# Design review: a minibinder against a bacterial EF-hand domain-containing protein

The starting design was a 64-residue minibinder that sat with its fourth strand, the following loop and its helix against a bacterial EF-hand domain-containing protein. Every structure here, and every gain, loss or tie, was a computational estimate and not a measurement.

Target sequence: MIDYTKFDVMFMDEVIASVDLKPEGSDKPYVINYIKGFNKQFSPDSEGYITKEELERWLKWRVFPSTRVNAKELLAKLGLNNYNRWAIVRKTHGVMADDEIWIRFKGETLKHRDVTLRKYLYYPEEA

Starting design: MKIDKEKKTVEVEIKGYKVKFKYDPEQDLLFILPYDEKTGISPDVLLDDEELNKAANEVLKEFQ

The two are predicted to dock like this:
């Protein structure tokens, strides 16, 4: 069963951060960065927590914007009739055309090849 | 369901969570607003898209 309250941030097939949206004992998201420097995803406090505002700002970068001119058509292709970033990212896995970062929810066995928008660029022999 | 036709917002309760929609007439589209009484996580983290779609269909009838 897939638990949408917990996910890994992926760079291709490597886990670069993990996120727990409902950690026991706190109402703040808990995060671990496995990568430092340029691919560091979050800025947690000394106990490992981020603000909900930081999480929402990060999520906003992983989905198409609500103001996109064809937003309603894109939502319909995802089976959605409302703009909801969590519902969108559950469908898209946060894949964007300009990088290799995506979201894998706990219990999913997906690989980058399964979610990328540019399969022919990254995996041309499978095309 | 709590409707504000001037602000084009509707608040509904789904599985004990308050969900607030805003209607944009230019796009003919509902948006979920973050529930933010202190930077709270949107309650849609805990609701699946089928439940949200059903609620959105009922809400859209108020703005036809």
């Amino acid at each position: 069963m897939i638990d949408y309250t917990k996910f890994d941030v992926m760079f291709m097939d490597e886990v670069i951060a993990s996120v727990d949206l409902k950690p026991e004992g706190s109402d703040k998201p808990y995060v671990i960065n496995y990568i430092k420097g340029f691919n560091k995803q979050f800025s947690p406090d000394s106990e490992g927590y981020i603000t909900k505002e930081e999480l929402e700002r990060w999520l906003k970068w992983r989905v198409f914007p609500s103001t996109r001119v064809n937003a309603k058509e894109l939502l319909a292709k995802l089976g959605l009739n409302n703009y909801n970033r969590w519902a969108i990212v559950r469908k898209t896995h946060g894949v964007m055309a300009d990088d290799e970062i995506w979201i894998r929810f706990k219990g999913e066995t997906l690989k980058h090849r399964d979610v990328t928008l540019r399969k022919y660029l990254y995996y041309p022999e499978e095309a | 369901m709590k409707i504000d036709k001037e602000k084009k917002t509707v608040e509904v309760e789904i599985k004990g969570y308050k969900v607030k929609f805003k209607y944009d007439p230019e796009q003919d589209l509902l948006f979920i607003l973050p529930y933010d009484e202190k930077t709270g996580i949107s309650p849609d983290v805990l609701l699946d898209d089928e439940e949200l779609n059903k609620a959105a269909n009922e809400v859209l009838k108020e703005f036809q």

On the binder's strand, L30 and L30's neighbor-but-one, I32, made backbone hydrogen bonds with target Y83, while D28 formed a salt bridge with target K72. In the loop, D44 and V45 rested against target W86. From the helix, N53 hydrogen-bonded to target G79, N81 and N82, and A56 lay against N82. All substitutions below were in the binder, each made on the best design so far, called the parent.

## 1. Position 52

The variant with L to I at position 52 was predicted to bind on par with the parent, which was retained. Both side chains only grazed target N82 and N84 from the helix, so exchanging these similar residues probably changed little.

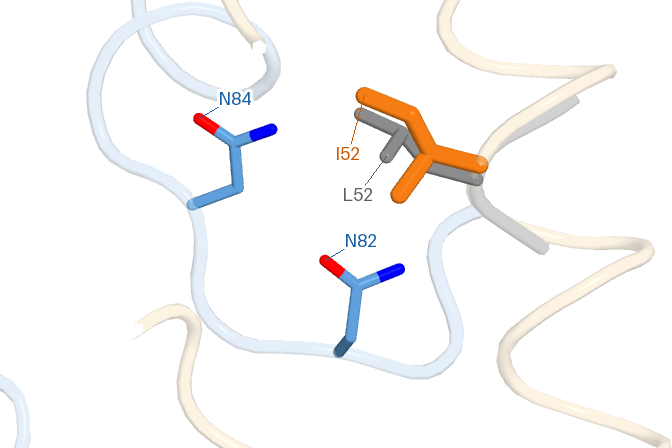
L to I at position 52 near target N82 and N84, with the old side chain gray, the new one orange and target residues blue. Throughout, dashed lines are the polar contacts of just the one model drawn; the text goes by what most predictions agree on, which may be fewer bonds.

## 2. Positions 30 and 42

Upon substitution of L to F at position 30 and S to H at position 42, the complex was predicted to form less readily. In the parent, L30 bonded to the backbone of target Y83, and S42 brushed target E56. The variant could not be placed reliably, leaving the cause unclear.

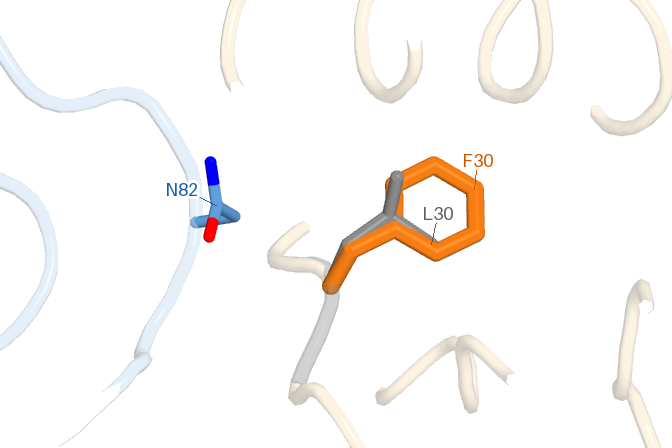
L to F at position 30, with target N82.

## 3. Position 32

With I to V at position 32, the complex was expected to be more stable, and this variant became the parent. The smaller valine kept both the backbone bond to target Y83 and the contact with target N84, so the contacts did not explain the gain.

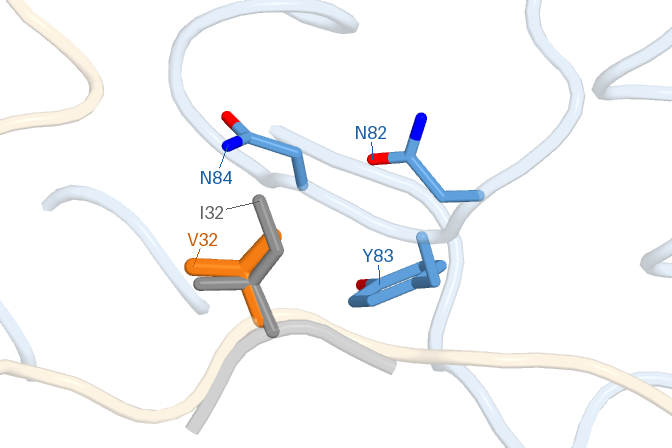
I to V at position 32, with target N82, Y83 and N84.

## 4. Position 47

For L to K at position 47, predicted binding was far weaker than the parent's. The backbone of this loop leucine had hydrogen-bonded to target R90. A positive charge near that arginine may have been unfavorable, but the variant had no dependable structure to confirm this.

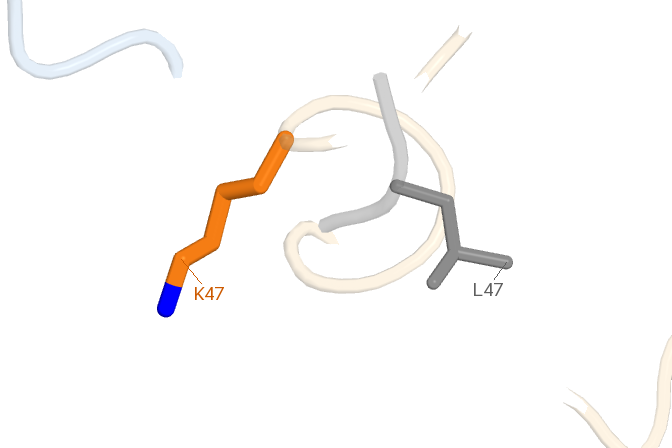
L to K at position 47, with the variant laid onto the parent's pose and no target residue close enough to draw.

## 5. Positions 27 and 37

After Q to K at position 27 and E to D at position 37, the modelled complex formed more readily, and both substitutions were carried forward. Binder Q27 had hydrogen-bonded to the backbone of target S66, whereas lysine lay against target T67. Binder E37 had lacked a lasting contact, and aspartate just reached target K52. Neither loop change could be credited separately.

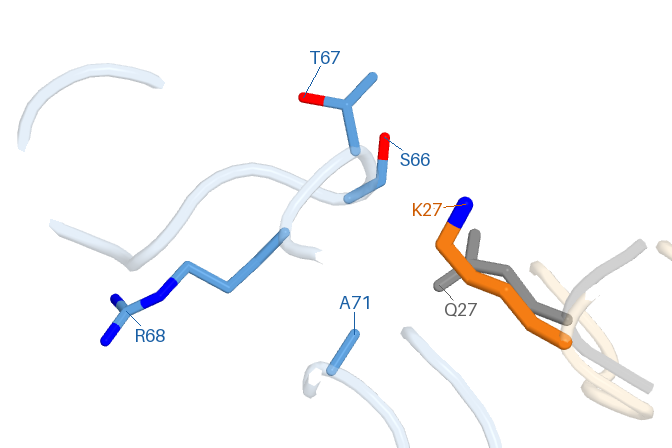
Q to K at position 27, with target S66, T67, R68 and A71.

## 6. Positions 27 and 28

Given K to R at position 27 and D to Q at position 28, the complex was expected to be less stable. Arginine traded the contact with target T67 for a bond to the backbone of target S66. Glutamine kept the backbone bond to target K72 but, being neutral, lost the salt bridge. That loss was a plausible cause, though not an isolated one.

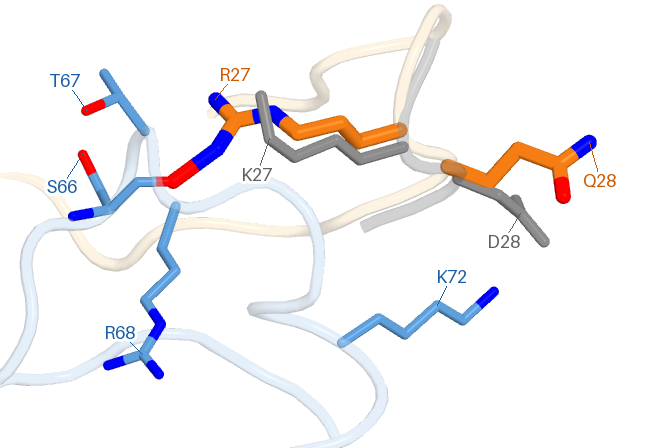
K to R at position 27 and D to Q at position 28, with target S66, T67, R68 and K72.

## 7. Positions 32 and 52

The variant combining V to L at position 32 and L to F at position 52 had stronger predicted binding and became the parent. Leucine preserved the contacts with target Y83 and N84, while phenylalanine, like its predecessor, only skimmed target N81, N82 and N84. Binder L47 lost its bond to target R90. Nothing in these contacts accounted for the improvement.

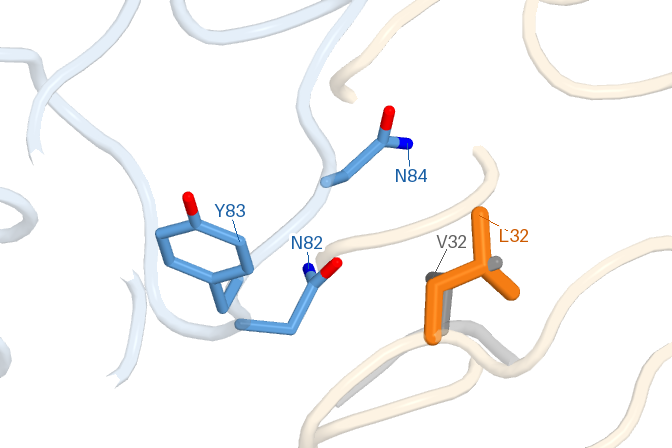
V to L at position 32, with target N82, Y83 and N84.

## 8. Position 53

Upon substitution of N to Q at position 53, the complex was predicted to form far less readily. Glutamine still bonded to target G79 and N81 and newly touched L80, but missed the hydrogen bond to N82. Binder G40, D44 and D49 also lost contacts with target K52, W86 and L80, respectively. The extra methylene probably made the side chain too long for this target loop.

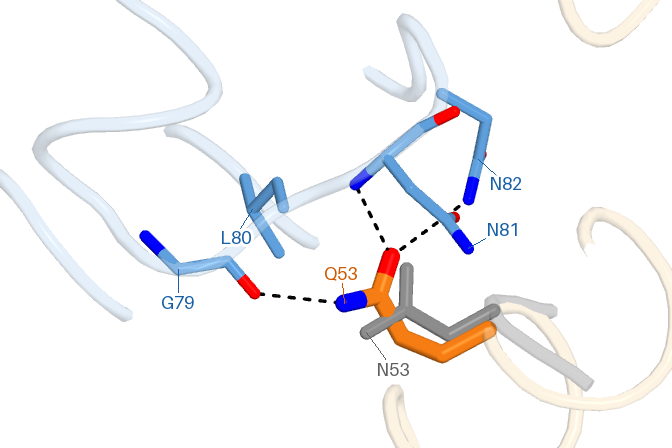
N to Q at position 53, with target G79, L80, N81 and N82.

## 9. Positions 34 and 44

With P to A at position 34 and D to E at position 44, the computed complex was less stable. Neither residue at position 34 held a consistent target contact. Binder D44 had leaned on target W86 and bonded through its backbone to R90, and glutamate did neither. The longer acid may have fitted poorly, or removing proline may have loosened the loop.

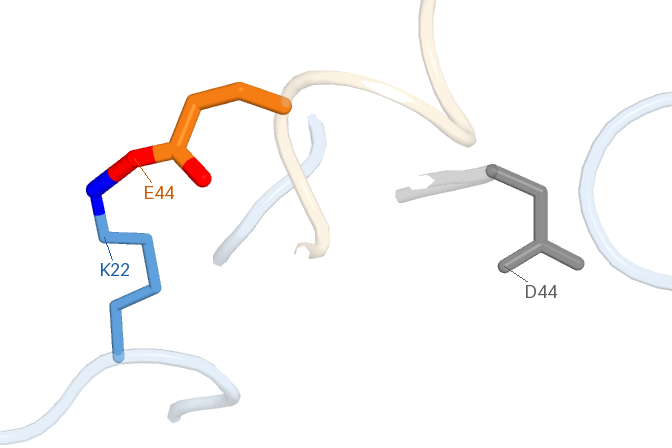
D to E at position 44, with the parent laid onto the new pose and target K22 drawn.

## 10. Positions 28 and 56

For D to P at position 28 together with A to G at position 56, predicted binding was far weaker. Proline, which lacks both a charge and a backbone NH, lost the salt bridge and hydrogen bond to target K72. Glycine gave up alanine's contact with target N82, and binder N53 lost its bond there too. Either substitution could have been responsible, since proline tends to disrupt strands and glycine helices.

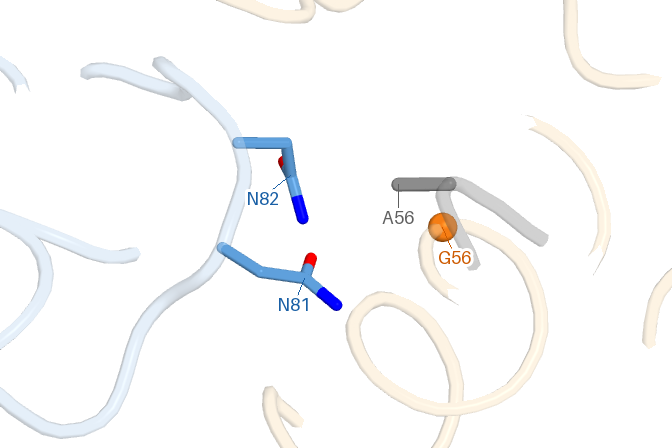
A to G at position 56, with target N81 and N82.

## 11. Positions 28 and 45

Following D to Q at position 28 and V to S at position 45, the modelled complex formed far less readily. No trustworthy arrangement emerged for the variant. Glutamine could not have kept the salt bridge to target K72, and small, polar serine was probably a poor replacement for valine against target L21 and W86.

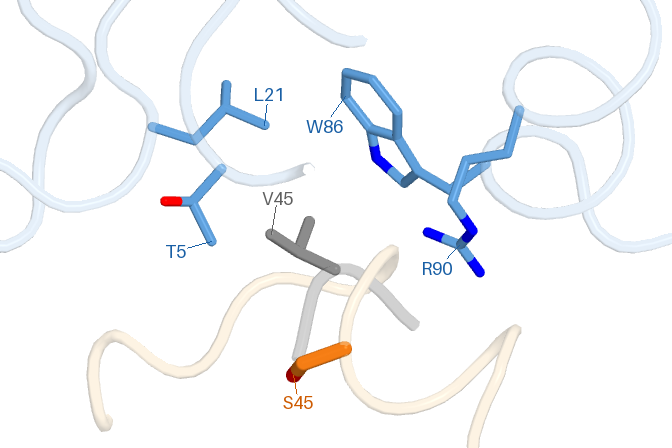
V to S at position 45, with the variant laid onto the parent's pose beside target T5, L21, W86 and R90.

## 12. Position 32

Once the binder acquired L to A at position 32, the complex was expected to be far less stable. Alanine retained the contacts with target Y83 and N84. Elsewhere some contacts appeared, while binder L29 and G40 lost theirs with target K72 and K52, respectively. Since isoleucine, valine and leucine had all served here, a branched hydrophobic side chain may have helped support the strand.

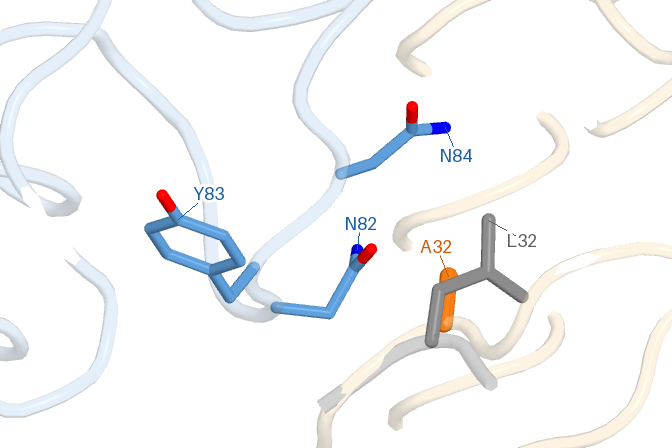
L to A at position 32, with target N82, Y83 and N84.

## 13. Positions 39 and 44

The variant with T to N at position 39 and D to F at position 44 was predicted to bind far more weakly. Position 39 stayed in marginal contact with target D27. Phenylalanine only grazed target W86 and R90, the backbone bond to R90 passed to binder V45, and binder G40 lost its bond to target K52. The bulky ring may have rearranged the loop, although its effect was not isolated.

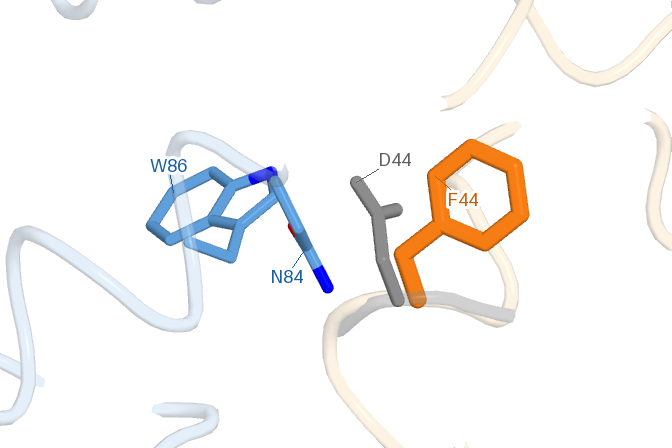
D to F at position 44, with target N84 and W86.

## 14. Positions 57 and 60

After N to Q at position 57 and L to V at position 60, the complex was predicted to form less readily. Both helix residues had lightly touched target N81 in the parent; glutamine still did, but valine did not. Such faint contacts explained little, though valine's lower helix preference may have contributed.

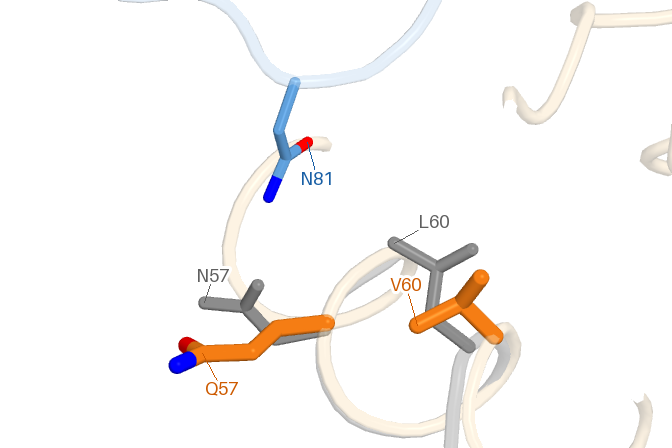
N to Q at position 57 and L to V at position 60, with target N81.

## 15. Position 30

With L to F at position 30 alone, the computed complex was far less stable. The backbone bond to target Y83 survived, but target N82 now met binder L29 and lost binder A56. The larger ring perhaps shifted how strand and helix sat together, which would also fit trial 2.

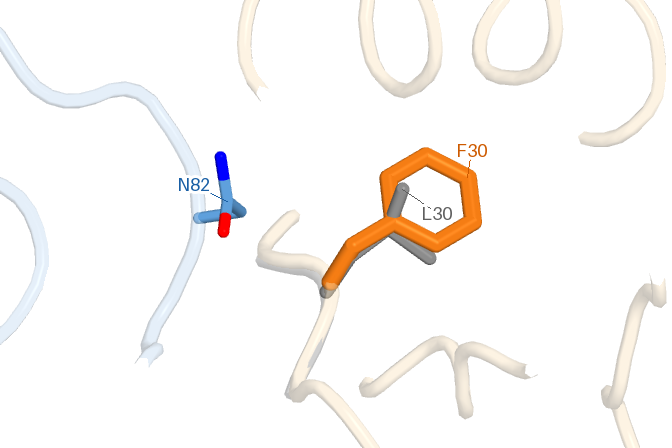
L to F at position 30, with target N82.

## 16. Position 42

For S to D at position 42, predicted binding was stronger than the parent's, and the substitution was kept. Serine had made no persistent contact, whereas aspartate formed a salt bridge with target K52. Binder G40 also gained a backbone bond to target D27. These additions apparently outweighed the nearby negative charge of target E56 and the lost contact between binder D44 and target W86.

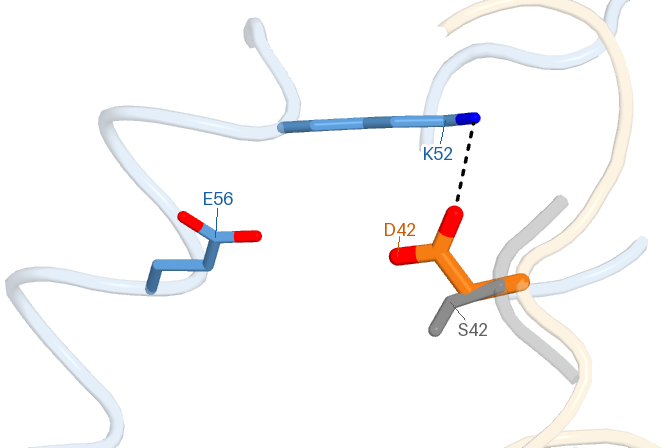
S to D at position 42, with target K52 and E56.

## The resulting design and the target's preferences

The best design came from trial 16: MKIDKEKKTVEVEIKGYKVKFKYDPEKDLLFLLPYDDKTGIDPDVLLDDEEFNKAANEVLKEFQ

It carried Q to K at position 27, I to L at position 32, E to D at position 37, S to D at position 42 and L to F at position 52. Its predicted binding was far better than that of the starting design, and its interface was modelled with confidence.

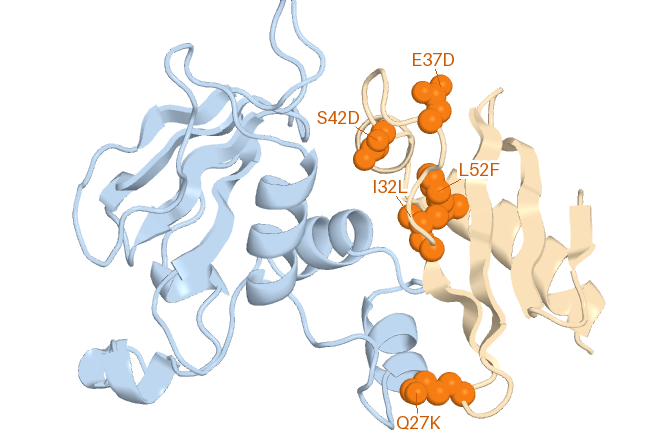
The whole final complex, with the target pale blue, the binder pale orange and side chains that differ from the start as orange spheres.

The predictions favored a binder strand paired with target Y83 through positions 30 and 32, with leucine at 30 and a branched hydrophobic residue at 32. Alongside them, hydrophobic L29 and F31 covered target L75 and Y83, and aspartate at 28 met target K72. In the helix, the predictions favored asparagine at 53 for the target loop from G79 to N82, with A56 against target N82 and acidic D49 near target R90. In the binder's loop, they favored aspartate at 42 opposite target K52, while retaining D44 and a hydrophobic V45 against target L21 and W86.

The clearest choices to avoid, each tested alone, were phenylalanine at 30, alanine at 32, lysine at 47 and glutamine at 53. The predictions also disfavored replacing binder D28, D44, V45 or A56, although that evidence came only from paired substitutions.